# Mutating an antibody Fv against a LAGLIDADG domain protein

The target was a homing endonuclease LAGLIDADG domain-containing protein from Bacteroidota.

Target sequence: MNKYQDFTYDLVPPTWPVCFIKSCPMAEDCIRHLAGTVLSDDVAFGAAVYPTALKNGKCCKFKQIRVIHAAWGFDTIFNQVKRKDSASLRNSIKEYLGGHGTYYRYHNGKLLLTPEQQEWIVSLFLSYGYTENLKFDNYKDIYDFS

Starting Fv, numbered sequentially along each chain: VH: QVQLQQSGADLVRPGASVKLSCTASGFSISFSFIHWVKQRPEQGLEWIGRINVKNGDTKYAPKFQDKATLTADTSSNTAYLQLSSLTSEDTAVYYCGRDYILSSWGQGTTLTVSS VL: DIVMTQSQKLMSTSVGDRVSITCKASQIIKEGLAWYQQKPGQSPKPLIYLASTRFTGVPDRFTGSGSGTDFTLTINNVQSDDLADYFCLQLDSFPFTFGAGTKLELK

Co-folded model of the target and the binder:
Amino acid sequence: MNKYQDFTYDLVPPTWPVCFIKSCPMAEDCIRHLAGTVLSDDVAFGAAVYPTALKNGKCCKFKQIRVIHAAWGFDTIFNQVKRKDSASLRNSIKEYLGGHGTYYRYHNGKLLLTPEQQEWIVSLFLSYGYTENLKFDNYKDIYDFS
Amino acid sequence: QVQLQQSGADLVRPGASVKLSCTASGFSISFSFIHWVKQRPEQGLEWIGRINVKNGDTKYAPKFQDKATLTADTSSNTAYLQLSSLTSEDTAVYYCGRDYILSSWGQGTTLTVSS
Amino acid sequence: DIVMTQSQKLMSTSVGDRVSITCKASQIIKEGLAWYQQKPGQSPKPLIYLASTRFTGVPDRFTGSGSGTDFTLTINNVQSDDLADYFCLQLDSFPFTFGAGTKLELK
């Protein structure tokens, strides 16, 4: 498939189930099937969708191929935040994202914010009265494995 | 995926009260703001208020201060708009909206106030 | 209350055109402005937040610009699917207020 030439197996998260079902009517639109088509030749086993997932032309594990505009880094969004608000905002983001360590993974780009997470964080800053420079440090387009 | 499912159309008498519901799927309302918006054909869109579900804090437009009450139930993932002392002016479509920037909207609930 | 004025109630256009819809705030609201699209019988759909940032899934032919009091939604290469009502919303000060809307229709 020429459409997704930048898609390589190293993009697929560890242990994420792939699909090899060639007869699936949704195969061309399914990221699990795309991942199966690019499997490295030296991978002998792993998580996969079983044929029993496909019933009456429908698949309970179907995931549409999507490219999303992801973000990371929290320096820019805090540039104009008053000292009195900084800890509260940072702690709210930490709680939302799942803790202190996870926060810094998103800050450093080890994890990327989905558009929904970006919208939530912007909403948090707006609720404090901040309406300017609500941007993240970096952006890139990625395939959606969620 | 994120969805807001609102309660079905309602026909009520003047002077009554009604409670409209907005149930979220694909996210927890516990970290959300939920807005309510009124729409009439000739009056356009009017913001009623919002609730910060995390702490229960509410803000209302002055026009709706004595008309509307916003609540939420995190166990059912549902936000509510209660309208009291209904008049024909309350006949409208009512939308709920997710987060501070209204990134998702419910399908709307048509309320008709008629004798 | 901040009044949001959309001076054009109705705009006629052709497929492929470039259209600019304006929204003026009665006082400075910085970047606290959003745009929504509504088709008959449907709920509003999000387009732009923070004056210029597209919501996920919005085509790049929709662009937002402006700050302070004067805001513009520009639709490049208008498609028939873009024929709808367009509303601005200010999110700077309570109560939040909508513009009255601009209807985009075919010539």
């Amino acid at each position: 498939m020429n459409k997704y030439q930048d898609f390589t197996y190293d993009l697929v998260p560890p242990t994420w189930p792939v699909c090899f079902i060639k007869s699936c009517p949704m195969a061309e639109d399914c990221i699990r099937h795309l991942a199966g088509t690019v499997l490295s030749d030296d991978v002998a086993f792993g998580a996969a969708v079983y044929p029993t997932a496909l019933k009456n032309g429908k698949c309970c594990k179907f995931k549409q191929i999507r490219v999303i505009h992801a973000a990371w880094g929290f320096d820019t969004i805090f540039n104009q935040v008053k000292r009195k608000d900084s800890a509260s905002l940072r702690n709210s983001i930490k709680e939302y994202l799942g803790g202190h360590g996870t926060y810094y993974r998103y800050h450093n780009g080890k994890l990327l914010l989905t558009p929904e997470q970006q919208e939530w964080i912007v909403s948090l800053f707006l609720s404090y009265g901040y309406t300017e420079n609500l941007k993240f440090d970096n952006y890139k387009d990625i395939y959606d494995f969620s | 995926q994120v969805q807001l499912q609102q309660s079905g159309a309602d026909l009520v008498r003047p002077g009554a009260s009604v409670k409209l519901s907005c149930t979220a799927s694909g996210f927890s309302i516990s970290f959300s703001f939920i807005h309510w918006v009124k729409q009439r054909p000739e009056q356009g869109l009017e913001w009623i208020g919002r609730i910060n579900v995390k702490n229960g804090d509410t803000k209302y437009a002055p026009k709706f201060q004595d008309k509307a009450t916003l609540t939420a139930d995190t166990s059912s993932n549902t936000a509510y708009l209660q309208l009291s002392s209904l008049t024909s002016e309350d006949t409208a479509v009512y939308y709920c909206g997710r987060d501070y920037i209204l990134s998702s909207w419910g399908q709307g609930t048509t309320l008709t106030v008629s004798s | 209350d901040i009044v949001m004025t959309q001076s054009q109630k109705l705009m006629s256009t052709s497929v492929g055109d470039r259209v600019s819809i304006t929204c003026k705030a009665s006082q400075i609201i910085k970047e606290g402005l959003a745009w929504y699209q509504q088709k008959p019988g449907q709920s509003p759909k999000p387009l732009i937040y923070l004056a210029s940032t597209r919501f996920t899934g919005v085509p790049d032919r929709f662009t937002g610009s402006g700050s302070g009091t004067d805001f513009t939604l520009t639709i490049n290469n208008v498609q028939s699917d873009d024929l709808a009502d367009y509303f601005c919303l200010q999110l700077d000060s309570f109560p939040f207020t909508f513009g009255a809307g601009t209807k985009l229709e075919l010539k």

All structures and outcomes here were computed predictions, and none was checked by experiment.

## Contacts around the binding site

The first variant combined heavy K54->T, heavy S103->H and light L50->Y, which together were predicted to disfavor binding strongly. Heavy K54 had formed a salt bridge with target E95, heavy S103 had grazed target E119, and light L50 had rested against target V122 and L134. The variant could not be placed reliably, so a lost charge pair and crowding were only possible explanations. The starting Fv remained the working design.

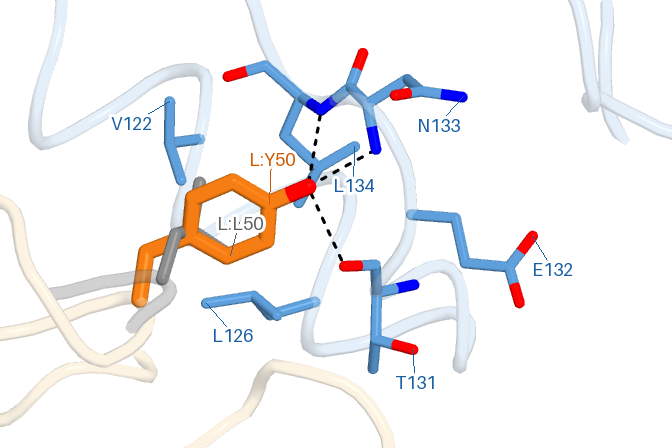
Light L50->Y near target V122, L126 and L134, with the old side chain gray, the new one orange and target residues blue. These views use one predicted model apiece and draw its polar contacts as dashes; the text follows the consensus of the predictions, so the two can differ.

Under heavy F33->A and light E31->A, the modelled interface became weaker. Heavy A33 lost the ring's contact with target S127. Light A31 touched target T131, giving up the glutamate's contact with target E132 and its hydrogen bond to the target N133 backbone. Either truncation could have been responsible.

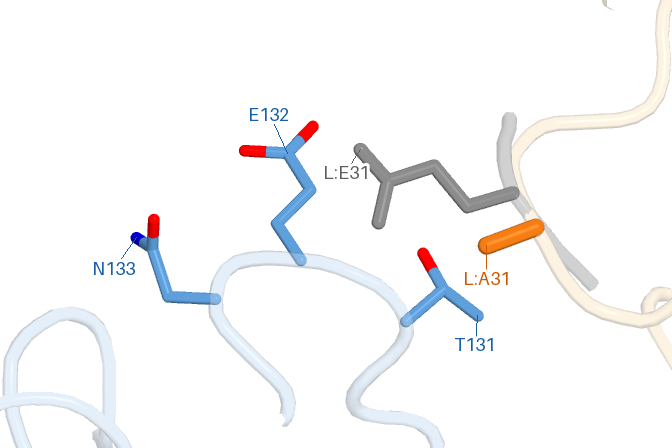
Light E31->A beside target T131, E132 and N133.

With heavy I101->G and light K30->R, predicted binding weakened. Glycine lost the isoleucine's contact with target E119, and arginine only brushed target T131 where lysine had lain against target E132. The pose shifted too, and light E31 lost its hydrogen bond to target N133.

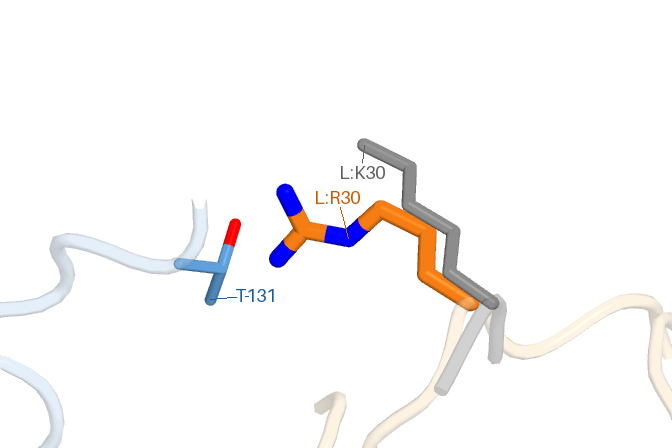
Light K30->R near target T131, with the old binder laid onto the new pose.

## Target W120 and the loop at T131

The variant with heavy F31->M, heavy D99->N and light I29->V was predicted to bind tighter than the working design, and replaced it. Heavy M31 kept the contacts with target E95 and W120, including a backbone hydrogen bond to the latter, and also reached target Y96. Heavy N99 grazed target W120 as well as S123, while light 29 stayed marginal at target T131. A flexible methionine or the removal of a negative charge may have helped, but neither was tested alone.

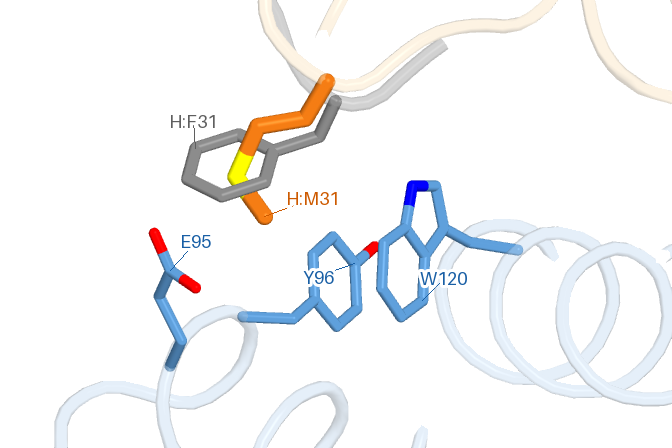
Heavy F31->M among target E95, Y96 and W120.

Applied to this working design, light E31->Q and light G32->T were computed to be roughly binding-neutral and were not kept. Glutamine lost the hydrogen bonds to the target backbone at T131 and N133, while threonine met target T131 more fully than glycine had. The gain and loss may have cancelled.

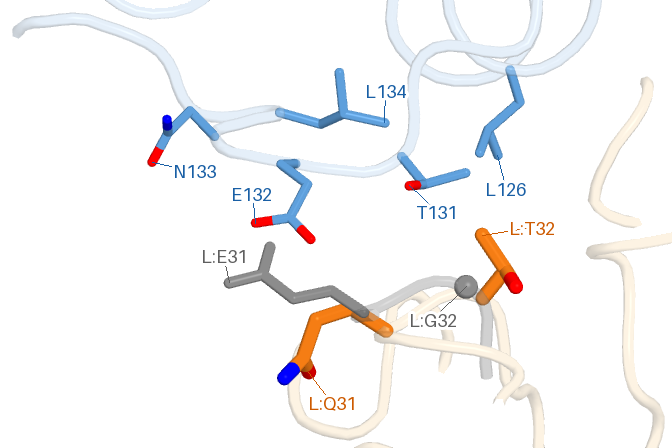
Light E31->Q and G32->T alongside target T131, E132 and N133.

Under heavy N99->Y and light G32->A, the predicted interface became stronger, and both were carried forward. Where asparagine had hardly reached the target, heavy Y99 lay against target E116, E119 and W120 and hydrogen-bonded to E116. A broad ring with a hydroxyl plausibly suited this mixed aromatic and acidic surface. Light A32 also closed on target T131, although light E31 lost its bond to target N133, so the credit could not be divided.

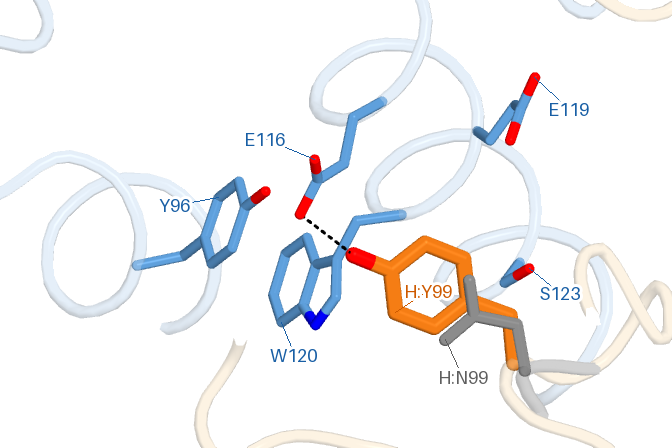
Heavy N99->Y near target E116, E119 and W120.

## The target helix from E116 to S127

With heavy F33->Y, Y100->D and I101->D, predicted binding weakened sharply. Heavy F33 had touched target S127, heavy Y100 had covered target S123, L126 and S127, and heavy I101 had met target E119. No dependable pose emerged. Replacing large, greasy side chains with carboxylates beside an already acidic helix was a likely cause, though the added hydroxyl at heavy 33 could not be cleared.

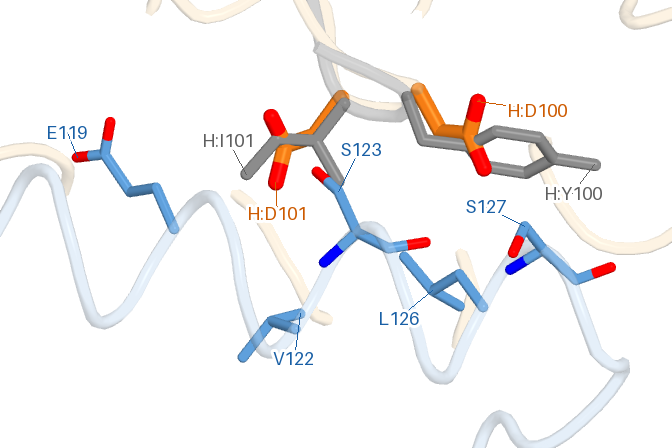
Heavy Y100->D and I101->D near target E119, S123 and L126, with the variant laid onto the earlier design's pose.

The light L50->D and F55->N variant was expected to bind far more weakly than the working design. Light L50 had sat against target V122, L126 and L134, and light F55 against target E119. Again the binding mode was uncertain. Burying a charge among hydrocarbon side chains is usually costly, and losing the ring may have added to that.

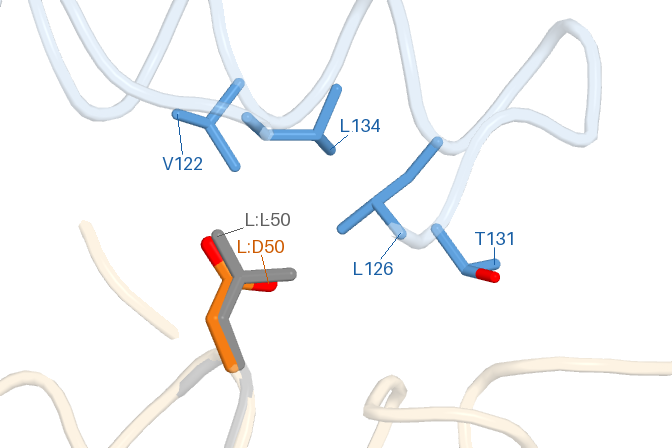
Light L50->D near target V122, L126 and L134, with the variant laid onto the earlier design's pose.

Applied to the working design, heavy Y99->D, heavy Y100->W and light K30->N disfavored predicted binding. Heavy D99 lost the tyrosine's hold on target E116 and E119 and only skimmed target W120 and S123. Heavy W100 kept its predecessor's contacts, and light N30 added a hydrogen bond to target T131, leaving the aspartate as the likeliest culprit.

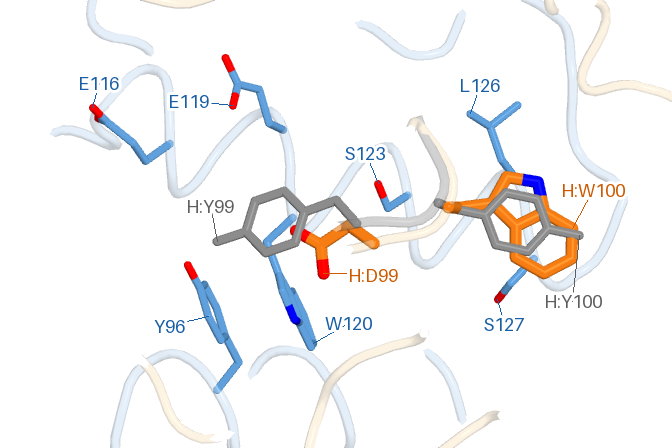
Heavy Y99->D and Y100->W along target E116, W120, S123 and L126.

Under heavy S103->D and light L50->A, the modelled interface became neither clearly stronger nor weaker, and the working design stood. Heavy D103 traded a hydrogen bond to target E119 for a close approach of like charges. Light A50 kept target L134 but no longer reached V122 or L126. Light E31 regained a backbone hydrogen bond with target T131, but otherwise the contacts did not explain the tolerance.

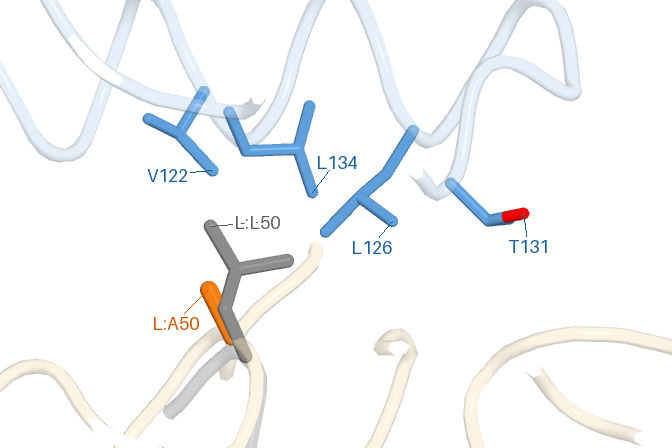
Light L50->A facing target V122, L126 and L134.

With only heavy Y99->D and Y100->W, computed binding weakened. Aspartate again left target E116 and E119, while tryptophan still covered target S123, L126 and S127. The backbone hydrogen bonds from heavy 100 and 101 to target S123 disappeared, as did the salt bridge from heavy R98 to target E116. This pair was therefore unfavorable even without light K30->N.

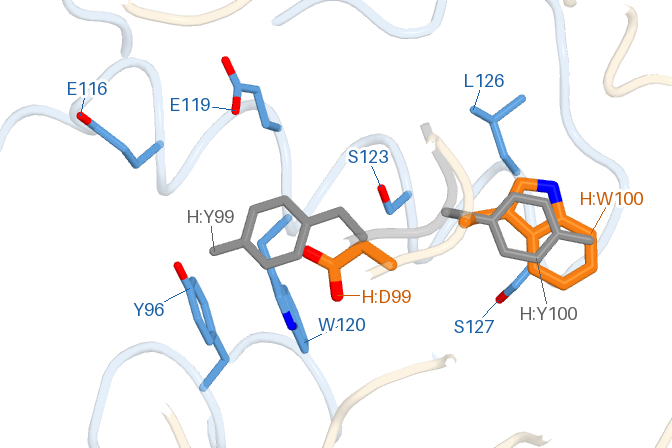
Heavy Y99->D and Y100->W beside target E119, W120, S123 and S127.

The variant with heavy Y99->D and light E31->D was predicted to bind more weakly than the working design. Heavy D99 showed the same retreat, and heavy Y100 and I101 lost their backbone bonds to target S123. Light 31 was peripheral before and after. Heavy Y99->D was common to three weaker variants, which suggested that a short acid was a poor substitute for the ring.

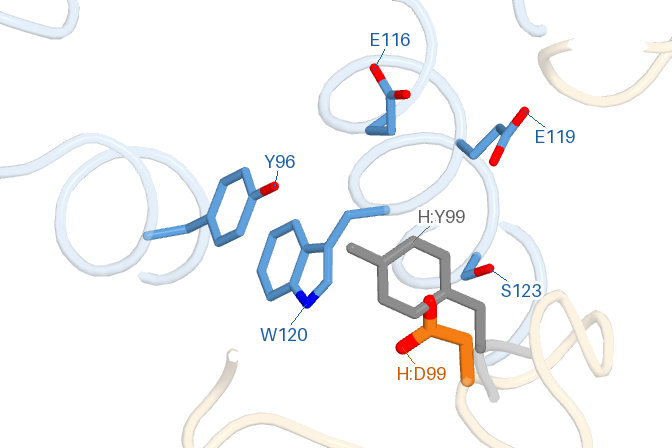
Heavy Y99->D near target E116, E119, W120 and S123.

Applied to the working design, heavy F27->M and light Y49->W strongly disfavored modelled binding. Methionine actually made fuller contact with target E116, and the framework tryptophan touched target E119 and V122 just as tyrosine had. Heavy Y100 and I101 lost their backbone bonds to target S123, perhaps because the larger ring disturbed the fit, but the contacts did not account for so large a drop.

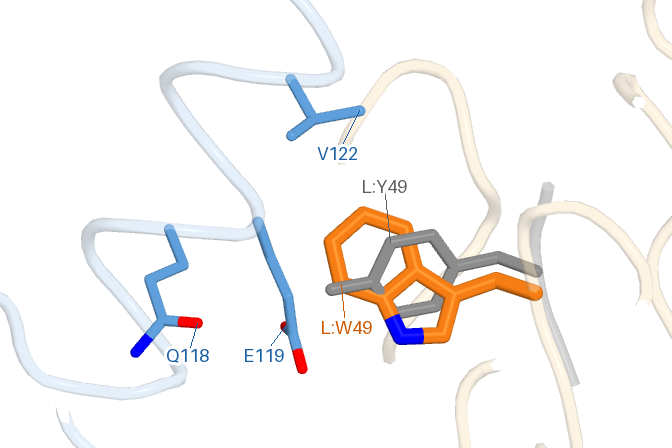
Light Y49->W next to target Q118, E119 and V122.

Under heavy F27->I and Y99->W, the predicted interface became weaker. Isoleucine lost a faint contact with target E116. Tryptophan still covered target E116, E119 and W120 but lacked the tyrosine's hydrogen bond, and heavy Y100 lost its backbone bond to target S123. The bulkier ring may have fitted less well, or heavy F27 may have been supporting its own loop.

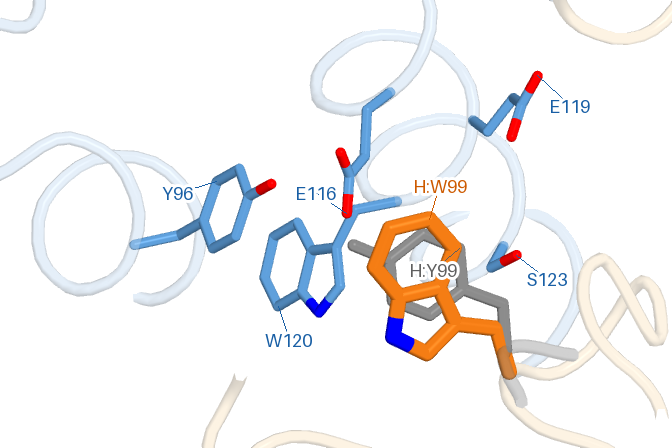
Heavy Y99->W among target Y96, E116, E119 and W120.

## Light CDR1 and the target loop

With light K30->G and A32->G, predicted binding improved, and the variant became the working design. Lysine had lain against target T131 and E132, and alanine against T131, whereas the glycines only skirted them. Between the glycines, light E31 recovered its hydrogen bonds to the target backbone at T131 and N133, possibly because the loop was freer to settle. Heavy Y99 traded contact with target E116 for S123, heavy I101 lost its backbone bond to target S123, and light L50 left target L126.

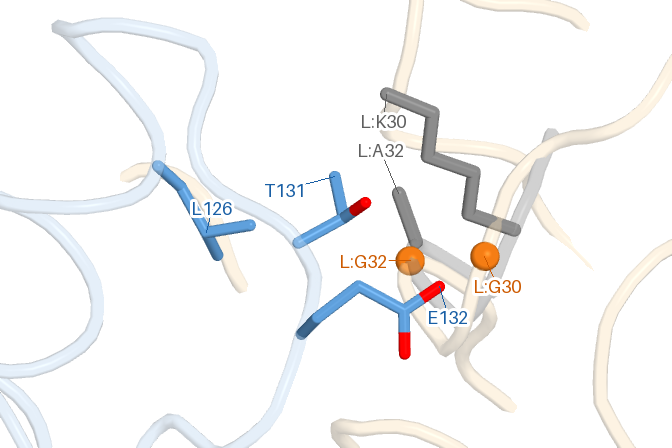
Light K30->G and A32->G near target L126, T131 and E132.

## The whole interface

That variant was the best overall, with predicted binding far better than the starting Fv's. It carried heavy F31->M, heavy D99->Y, light I29->V and light K30->G, with light 32 back at its original glycine.

Final design: VH: QVQLQQSGADLVRPGASVKLSCTASGFSISMSFIHWVKQRPEQGLEWIGRINVKNGDTKYAPKFQDKATLTADTSSNTAYLQLSSLTSEDTAVYYCGRYYILSSWGQGTTLTVSS VL: DIVMTQSQKLMSTSVGDRVSITCKASQIVGEGLAWYQQKPGQSPKPLIYLASTRFTGVPDRFTGSGSGTDFTLTINNVQSDDLADYFCLQLDSFPFTFGAGTKLELK

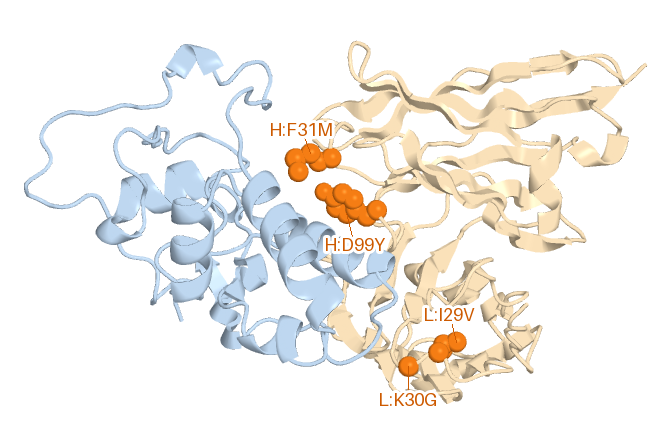
The final complex, with the target pale blue, the binder pale orange and side chains that differ from the start as orange spheres.

Because mutations always came in groups, preferences at single positions were inferences. The predictions favored aromatic and aliphatic side chains along the target helix: tyrosine at heavy 99 against target E119, W120 and S123, tyrosine at heavy 100 across target S123, L126 and S127, and heavy F33 at target S127. Heavy I101, light Y49 and light F55 surrounded target E119. Light L50 met target V122 and L134, although alanine was tolerated there in one pairing.

Around that core, the favored design had methionine at heavy 31 reaching target Y96 and W120, and positive charges at heavy K54 and R98 paired with target E95 and E116. At the target loop, it had glycines flanking light E31, which bonded to the backbone at target T131 and N133.

The predictions argued against aspartate at heavy 99. They also disfavored combinations that put acids at heavy 100, heavy 101 or light 50, enlarged light 49 or 50, replaced heavy F27, or cut back heavy F33, K54 or I101. Acids were tolerated at heavy 103 and light 31, but at the center of the site the predictions favored uncharged, largely hydrophobic side chains, with the heavy CDR3 backbone close enough to hydrogen-bond to target S123.